# Shaping a nanobody against a TipAS domain

A lone tryptophan sits in a loop at one edge of this binding site. Beyond it run a helix with several small alanines and a second loop flanked by acidic residues. The target is a TipAS antibiotic-recognition domain-containing protein from Mycobacteriaceae, and the binder is a nanobody.

Target sequence: MLRLLRDGVAADDPETFAVLDDDLALQRKLWSPDKASYIALAEALQEPSDLRSHYDAQDPRLAGYLREAMLAYANTRMQ

Starting nanobody: EVQLVESGGGLVQAGGSLRLSCVASGIDFSNHALAWYRQPPGNERDWVATIVGPFTIYADSVKGRFTVSRDNAKNTLYLQMNSLEPEDTATYYCWDYNREIWGQGTLVTVSS

Structure prediction before any mutation:
């Protein structure tokens, strides 16, 4: 995801969705997110947490970019 | 018919501990994204912690002191609060992202 951000790829681009597909395939081994739960995760990532700090340390734009990608993905690919 | 009911609030000395519960009725929320929020007196409602799938996520102000968990068999969300400070004084609310419902709140008062 970080490389896509730095390359100027739009958050709703098929390349971001391909990364999210792979991440969701791994997540589905642990739980079955629906649209509402995936949106909830995207929003929780914006709150000032340790996880947010890990994203901010890589690039201050990354958490926001991930949120936009996840919302776009949820709204087009999930039910 | 669908309700979230918080309990476990009360008066506690600084440095003390409390465990809050949020019990759902009328729904099974075992696969839902759930959160705790708190509203200090005279202030806005602030995010405290979220549990979603296998993930737990905390506000910086409570990290290391608070632990969110759930017991799906009891349809209950928990918040274990340790090392409480007067700044933790607030009404604590349970939130279900999937149903977009709040609980009624439970008051926690931490005295010095």
């Amino acid at each position: 995801m970080l490389r896509l951000l730095r390359d100027g790829v739009a958050a709703d681009d098929p390349e971001t969705f391909a990364v999210l597909d792979d991440d969701l395939a791994l997540q589905r081994k642990l739980w079955s997110p629906d649209k509402a739960s995936y949106i909830a995760l995207a929003e929780a990532l914006q709150e000032p947490s340790d996880l947010r700090s890990h994203y901010d340390a890589q690039d201050p734009r990354l958490a926001g970019y991930l949120r936009e990608a996840m919302l776009a993905y949820a709204n087009t690919r999930m039910q | 018919e669908v309700q979230l009911v918080e309990s476990g609030g009360g008066l506690v000395q600084a440095g003390g501990s409390l465990r809050l519960s949020c019990v759902a009725s009328g729904i099974d929320f075992s696969n839902h994204a759930l959160a705790w929020y708190r509203q200090p007196p005279g202030n806005e409602r602030d995010w405290v912690a979220t549990i979603v799938g296998p993930f737990t996520i905390y506000a910086d102000s409570v990290k290391g002191r608070f632990t969110v968990s759930r017991d799906n068999a009891k349809n209950t969300l928990y918040l274990q609060m340790n090392s409480l400070e007067p700044e933790d004084t607030a009404t604590y609310y349970c939130w279900d992202y999937n149903r977009e419902i709040w609980g009624q709140g439970t008051l926690v008062t931490v005295s010095s």

All structures and outcomes here are computed from models of the interface, not measured. Numbering is sequential along each chain. Each candidate is built on and compared with the reference, the best design so far.

1. Q: Binder proline 54, in CDR2, rests against target Leu30 and Trp31. Changing it to leucine would impair recognition. True? A: True; predicted recognition is badly impaired. The nanobody can no longer be placed reliably, perhaps because proline's rigid ring holds the loop in shape.

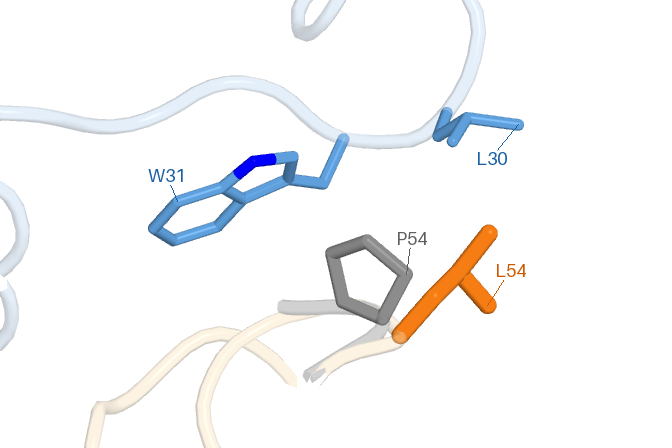
Proline 54 to leucine, with the old side chain gray, the new one orange, and target Leu30 and Trp31 blue. In every panel, a dashed line is a polar contact in that particular model; the description keeps to bonds found in a majority of the models.

2. Q: This candidate combines threonine 50 to histidine, valine 52 to threonine, glycine 53 to arginine and tyrosine 97 to phenylalanine. The originals meet target Ala44, Trp31 and Leu41, Trp31 (faintly), and Ala40, respectively. Is that bad news for binding? A: Yes, modelled binding suffers greatly. No dependable arrangement emerges, and no single replacement can be blamed.

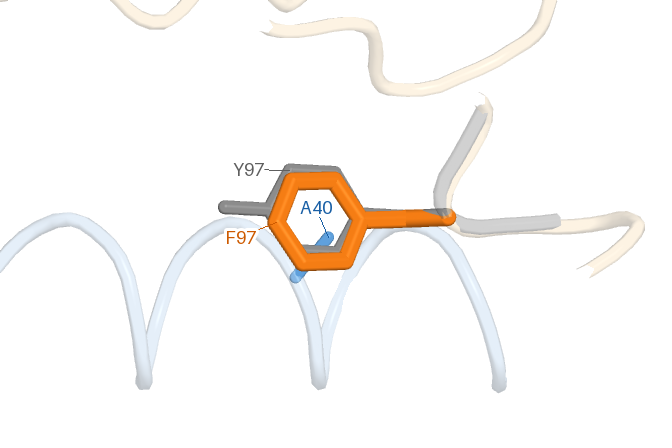
Tyrosine 97 to phenylalanine, beside target Ala40.

3. Q: Binder Gly53 only grazes target Trp31. Which binds more strongly, glycine 53 to isoleucine or the reference? A: Neither; they look about equivalent in the prediction, so the reference stays. The nanobody sits differently, and isoleucine finds no lasting contact, so the tie does not show that the original arrangement tolerates bulk here.

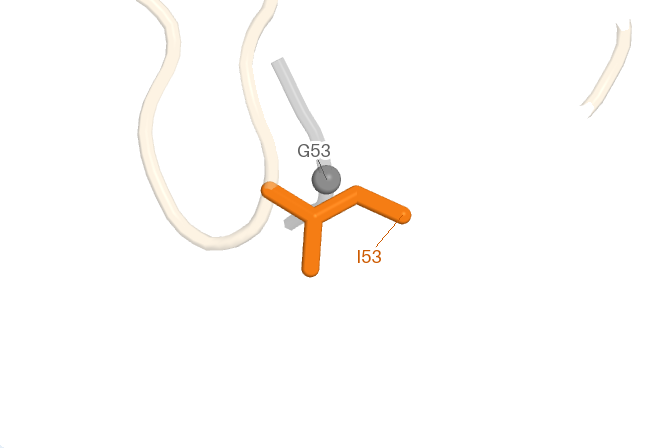
Glycine 53 to isoleucine in the binder.

4. Q: Should glycine 53 to aspartate, isoleucine 57 to phenylalanine, tyrosine 58 to asparagine and tyrosine 97 to lysine go forward together? Between them, the first three originals skim target Trp31, Leu41, Ala44, Pro48 and Ser49; the fourth leans on Ala40. A: No; the set severely undermines predicted binding. Without a trustworthy placement, the cause remains unclear.

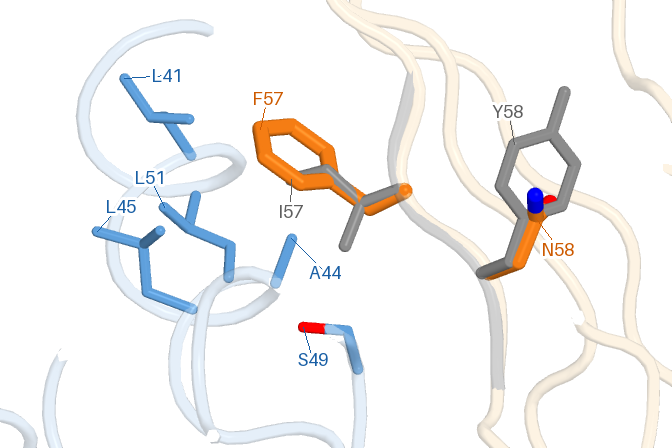
Isoleucine 57 to phenylalanine and tyrosine 58 to asparagine, near target Leu41, Ala44 and Ser49.

5. Q: What does proline 54 to alanine, at the contact with target Leu30 and Trp31, do to affinity? A: It lowers predicted affinity sharply, leaving no convincing complex. Since a small side chain fares as poorly as leucine, losing proline's backbone constraint is a likelier cause than crowding.

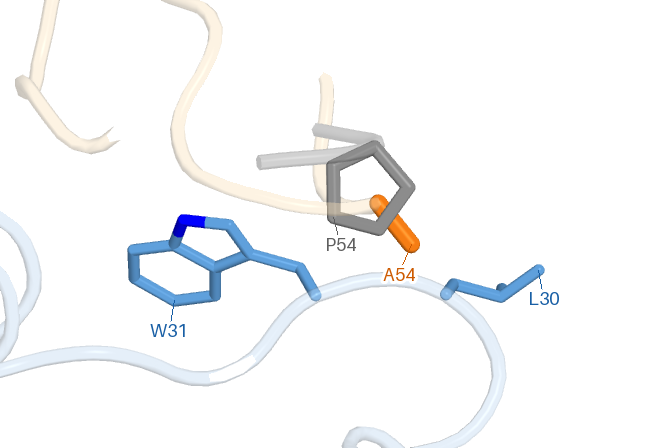
Proline 54 to alanine, beside target Leu30 and Trp31.

6. Q: Binder Ala59 just brushes target Pro48. Alanine 59 to phenylalanine would impair recognition. True? A: Not true; predicted recognition improves, and this becomes the reference. Phenylalanine settles against Pro48, plausibly because an aromatic face is a good partner for a proline ring.

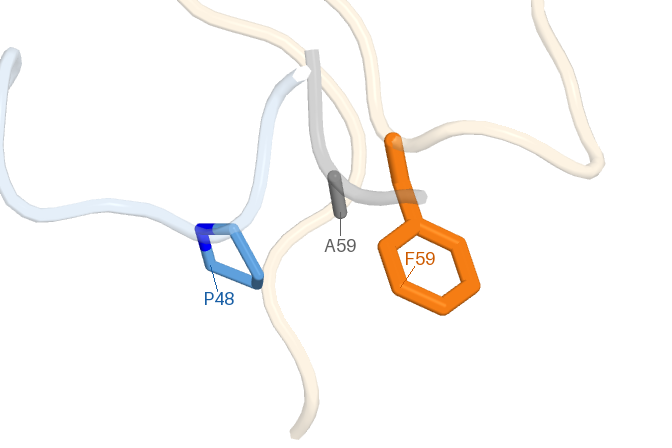
Alanine 59 to phenylalanine, beside target Pro48.

7. Q: Binder Tyr58 lightly touches target Ser49 and Asp50. Is tyrosine 58 to threonine bad news? A: Yes, computed binding suffers. Threonine keeps only a faint contact with Ser49, and binder Asn31 loses its backbone hydrogen bond to target Ser37. The aromatic ring may help position the binder despite making little contact itself.

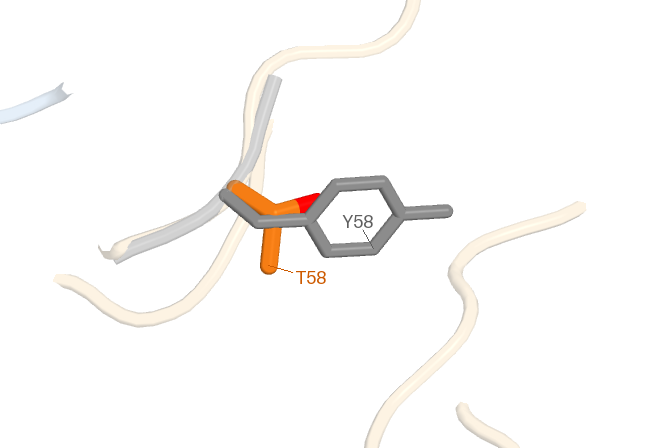
Tyrosine 58 to threonine in the binder.

8. Q: Binder Ile57 scarcely reaches target Ala44 and Ser49. Which binds more strongly, isoleucine 57 to leucine or the reference? A: The candidate is predicted to be stronger and becomes the reference. Leucine nestles against target Ser49 and Leu51, while binder Lys63 gains contact with target Asp50. Branching farther from the backbone probably suits this surface better.

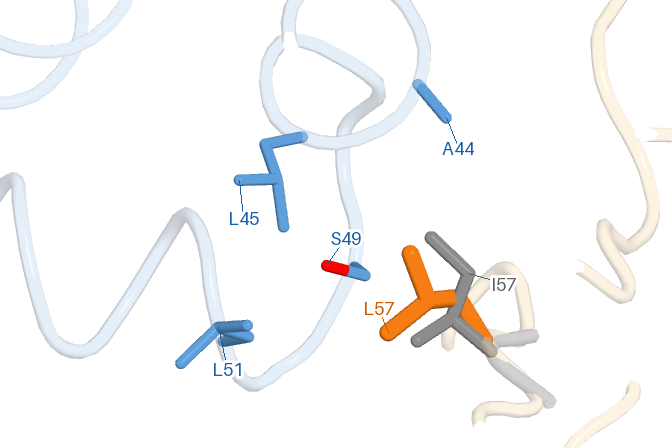
Isoleucine 57 to leucine, among target Ala44, Leu45, Ser49 and Leu51.

9. Q: In CDR3, binder Tyr97 lies along target Ala40, Glu43 and Ala44 and hydrogen-bonds to Glu47. Should tyrosine 97 to isoleucine go forward? A: No; it weakens modelled binding. Isoleucine retains only Ala40. Binder Ala33 and Asn98 also lose contacts, though Phe55 and Leu57 gain some. Tyrosine's reach and hydroxyl are probably what is missed.

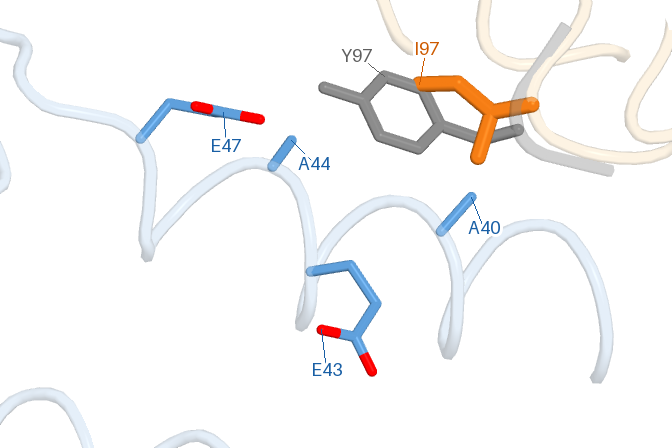
Tyrosine 97 to isoleucine, with target Ala40, Glu43, Ala44 and Glu47.

10. Q: In CDR1, binder Asn31 makes a backbone hydrogen bond to target Ser37. What does asparagine 31 to threonine do to affinity? A: It leaves predicted affinity about unchanged, and the reference stays. The bond survives, presumably because it depends little on the side chain.

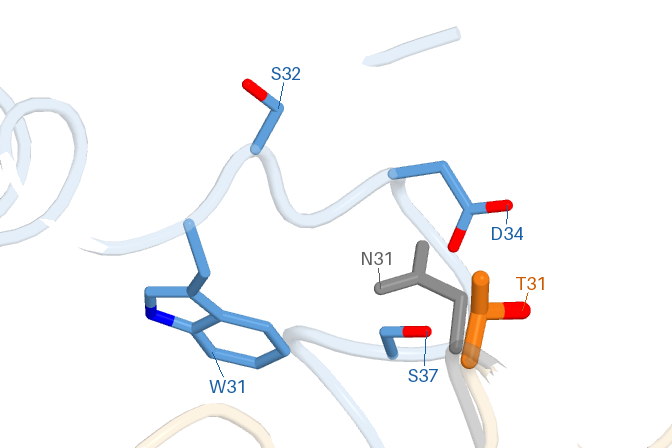
Asparagine 31 to threonine, near target Trp31, Ser32, Asp34 and Ser37.

11. Q: Proline 54 to valine, where the binder meets target Leu30 and Trp31, would impair recognition. True? A: True; predicted recognition falls steeply. Valine keeps Leu30 but lets go of Trp31, and binder Leu57 loses target Leu51. A similarly sized hydrophobic side chain apparently cannot stand in for proline's ring.

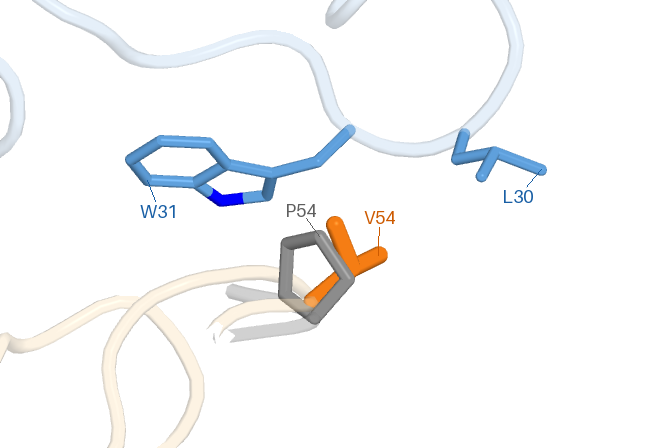
Proline 54 to valine, beside target Leu30 and Trp31.

12. Q: Next come phenylalanine 29 to isoleucine, asparagine 31 to threonine, alanine 33 to proline and tyrosine 58 to phenylalanine. Binder Phe29 has no steady partner, Asn31 bonds to target Ser37, Ala33 meets target Ala40, and Tyr58 skims target Pro48 through Asp50. Is this bad news? A: No, good news: predicted binding rises, and all four enter the reference. Pro33 covers both Ser37 and Ala40, Thr31 only brushes Ser37, and positions 29 and 58 behave as before. Binder Thr50 and Leu57 gain target Ala44, and binder Asp60 gains a backbone hydrogen bond with target Pro48. Meanwhile binder Leu57, Tyr97 and Asn98 lose target Leu51, Ala44 and Ser37, respectively. Proline's fit against the helix may help, but no candidate isolates it.

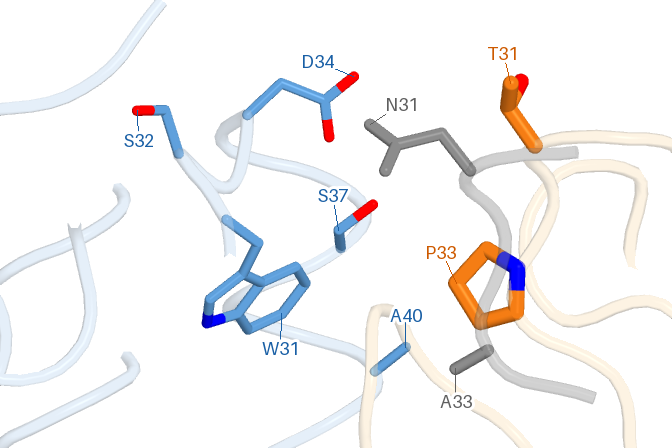
Asparagine 31 to threonine and alanine 33 to proline, near target Trp31, Ser37 and Ala40.

13. Q: Take proline 33 to arginine, phenylalanine 55 to leucine, leucine 57 to asparagine and phenylalanine 58 to isoleucine. In order, the originals touch target Ser37 and Ala40, Gln27 and Trp31, Ala44, and (lightly) Pro48 through Asp50. Which binds more strongly, candidate or reference? A: The reference, by a wide predicted margin. The candidate has no reliable placement, possibly because several nonpolar contacts are disturbed at once.

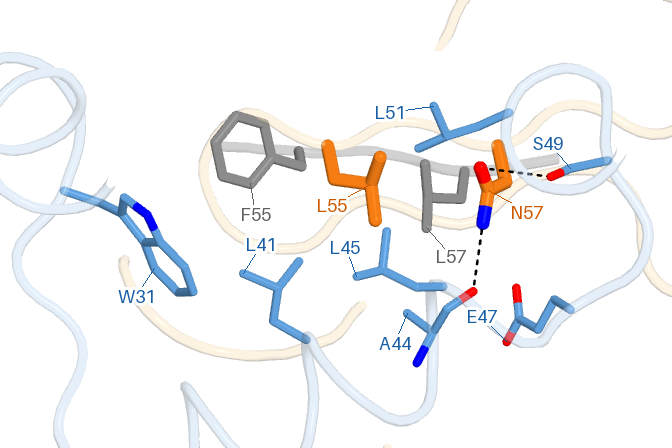
Phenylalanine 55 to leucine and leucine 57 to asparagine, near target Trp31, Leu41 and Ala44.

14. Q: Should threonine 31 to serine, proline 54 to valine, phenylalanine 58 to tyrosine and arginine 99 to lysine go forward? Binder Pro54 sits against target Leu30 and Trp31; Thr31 grazes target Ser37, Phe58 grazes the target's Pro48 loop, and Arg99 has no lasting contact. A: No; expected binding drops greatly. All four positions keep their contact patterns, so these don't explain it. Valine 54 is the main suspect, given its effect alone.

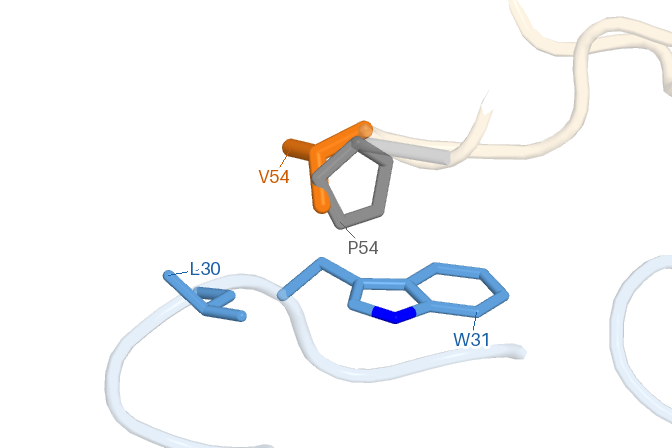
Proline 54 to valine, with target Leu30 and Trp31.

15. Q: Binder Thr50 presses against target Ala44. What does threonine 50 to phenylalanine do to affinity? A: It lowers computed affinity drastically, and the complex becomes uncertain. There is probably no room for a large ring so close to the helix.

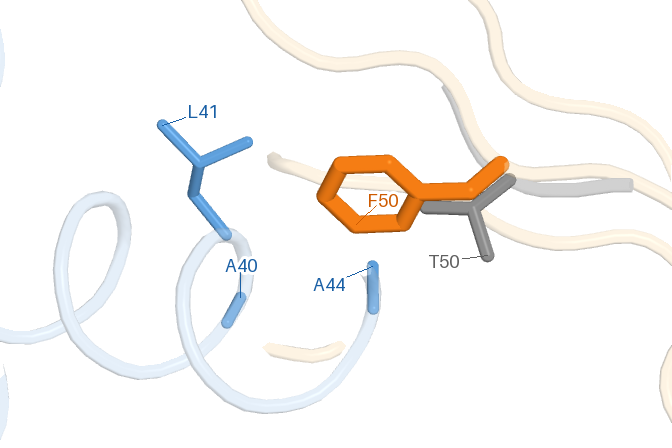
Threonine 50 to phenylalanine, near target Ala40, Leu41 and Ala44.

16. Q: Binder Pro33 and Tyr97 share target Ala40, with Pro33 also on Ser37; binder Gly53 and Phe58 skim target Trp31 and the Pro48 loop, respectively. Combining proline 33 to serine, glycine 53 to methionine, phenylalanine 58 to lysine and tyrosine 97 to methionine would impair recognition. True? A: True; predicted recognition is severely impaired. No credible arrangement remains. Poorer packing around Ala40 could contribute, but the effects cannot be separated.

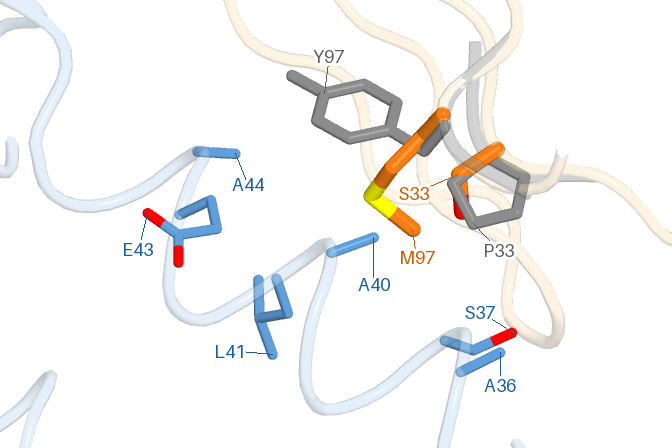
Tyrosine 97 to methionine and proline 33 to serine, near target Ser37, Ala40 and Ala44.

The best design is candidate 12, predicted to bind far better than the start. It carries Ile29, Thr31, Pro33, Leu57, Phe58 and Phe59.

Final sequence: EVQLVESGGGLVQAGGSLRLSCVASGIDISTHPLAWYRQPPGNERDWVATIVGPFTLFFDSVKGRFTVSRDNAKNTLYLQMNSLEPEDTATYYCWDYNREIWGQGTLVTVSS

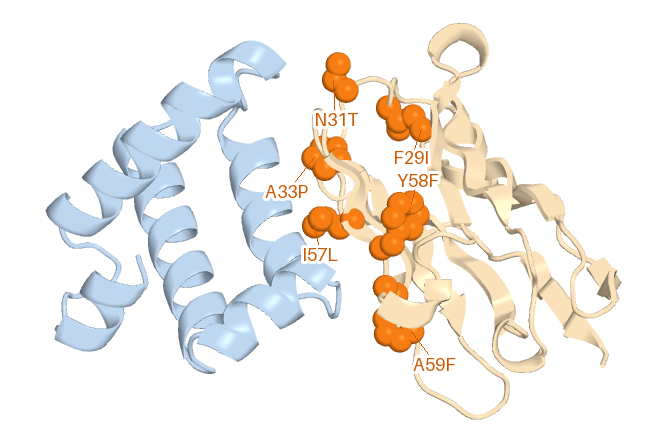
The whole final complex, with the target pale blue, the binder pale orange, and side chains that differ from the start as orange spheres.

What does this target want from a binder? The predictions favor a snug, largely nonpolar surface led by CDR2. Around target Trp31, they favor proline at binder position 54, accompanied by Val52 and Phe55. Along the helix bearing target Ala40 and Ala44, they favor a compact residue at binder position 50, leucine at 57 and tyrosine at 97; proline at 33 is supported only as part of a group.

At target Pro48, the predictions favor an aromatic ring at binder position 59, and probably another at 58. The binder's framework completes this side with contacts that no replacement tests: Trp47 lies along the target loop, Tyr37 hydrogen-bonds to target Glu47, Asp60 pairs backbones with target Pro48, and Lys63 forms a salt bridge with target Asp50.

The predictions argue against replacing binder Pro54, adding bulk at 50, or trading the rings at 58 and 97 for smaller branched side chains.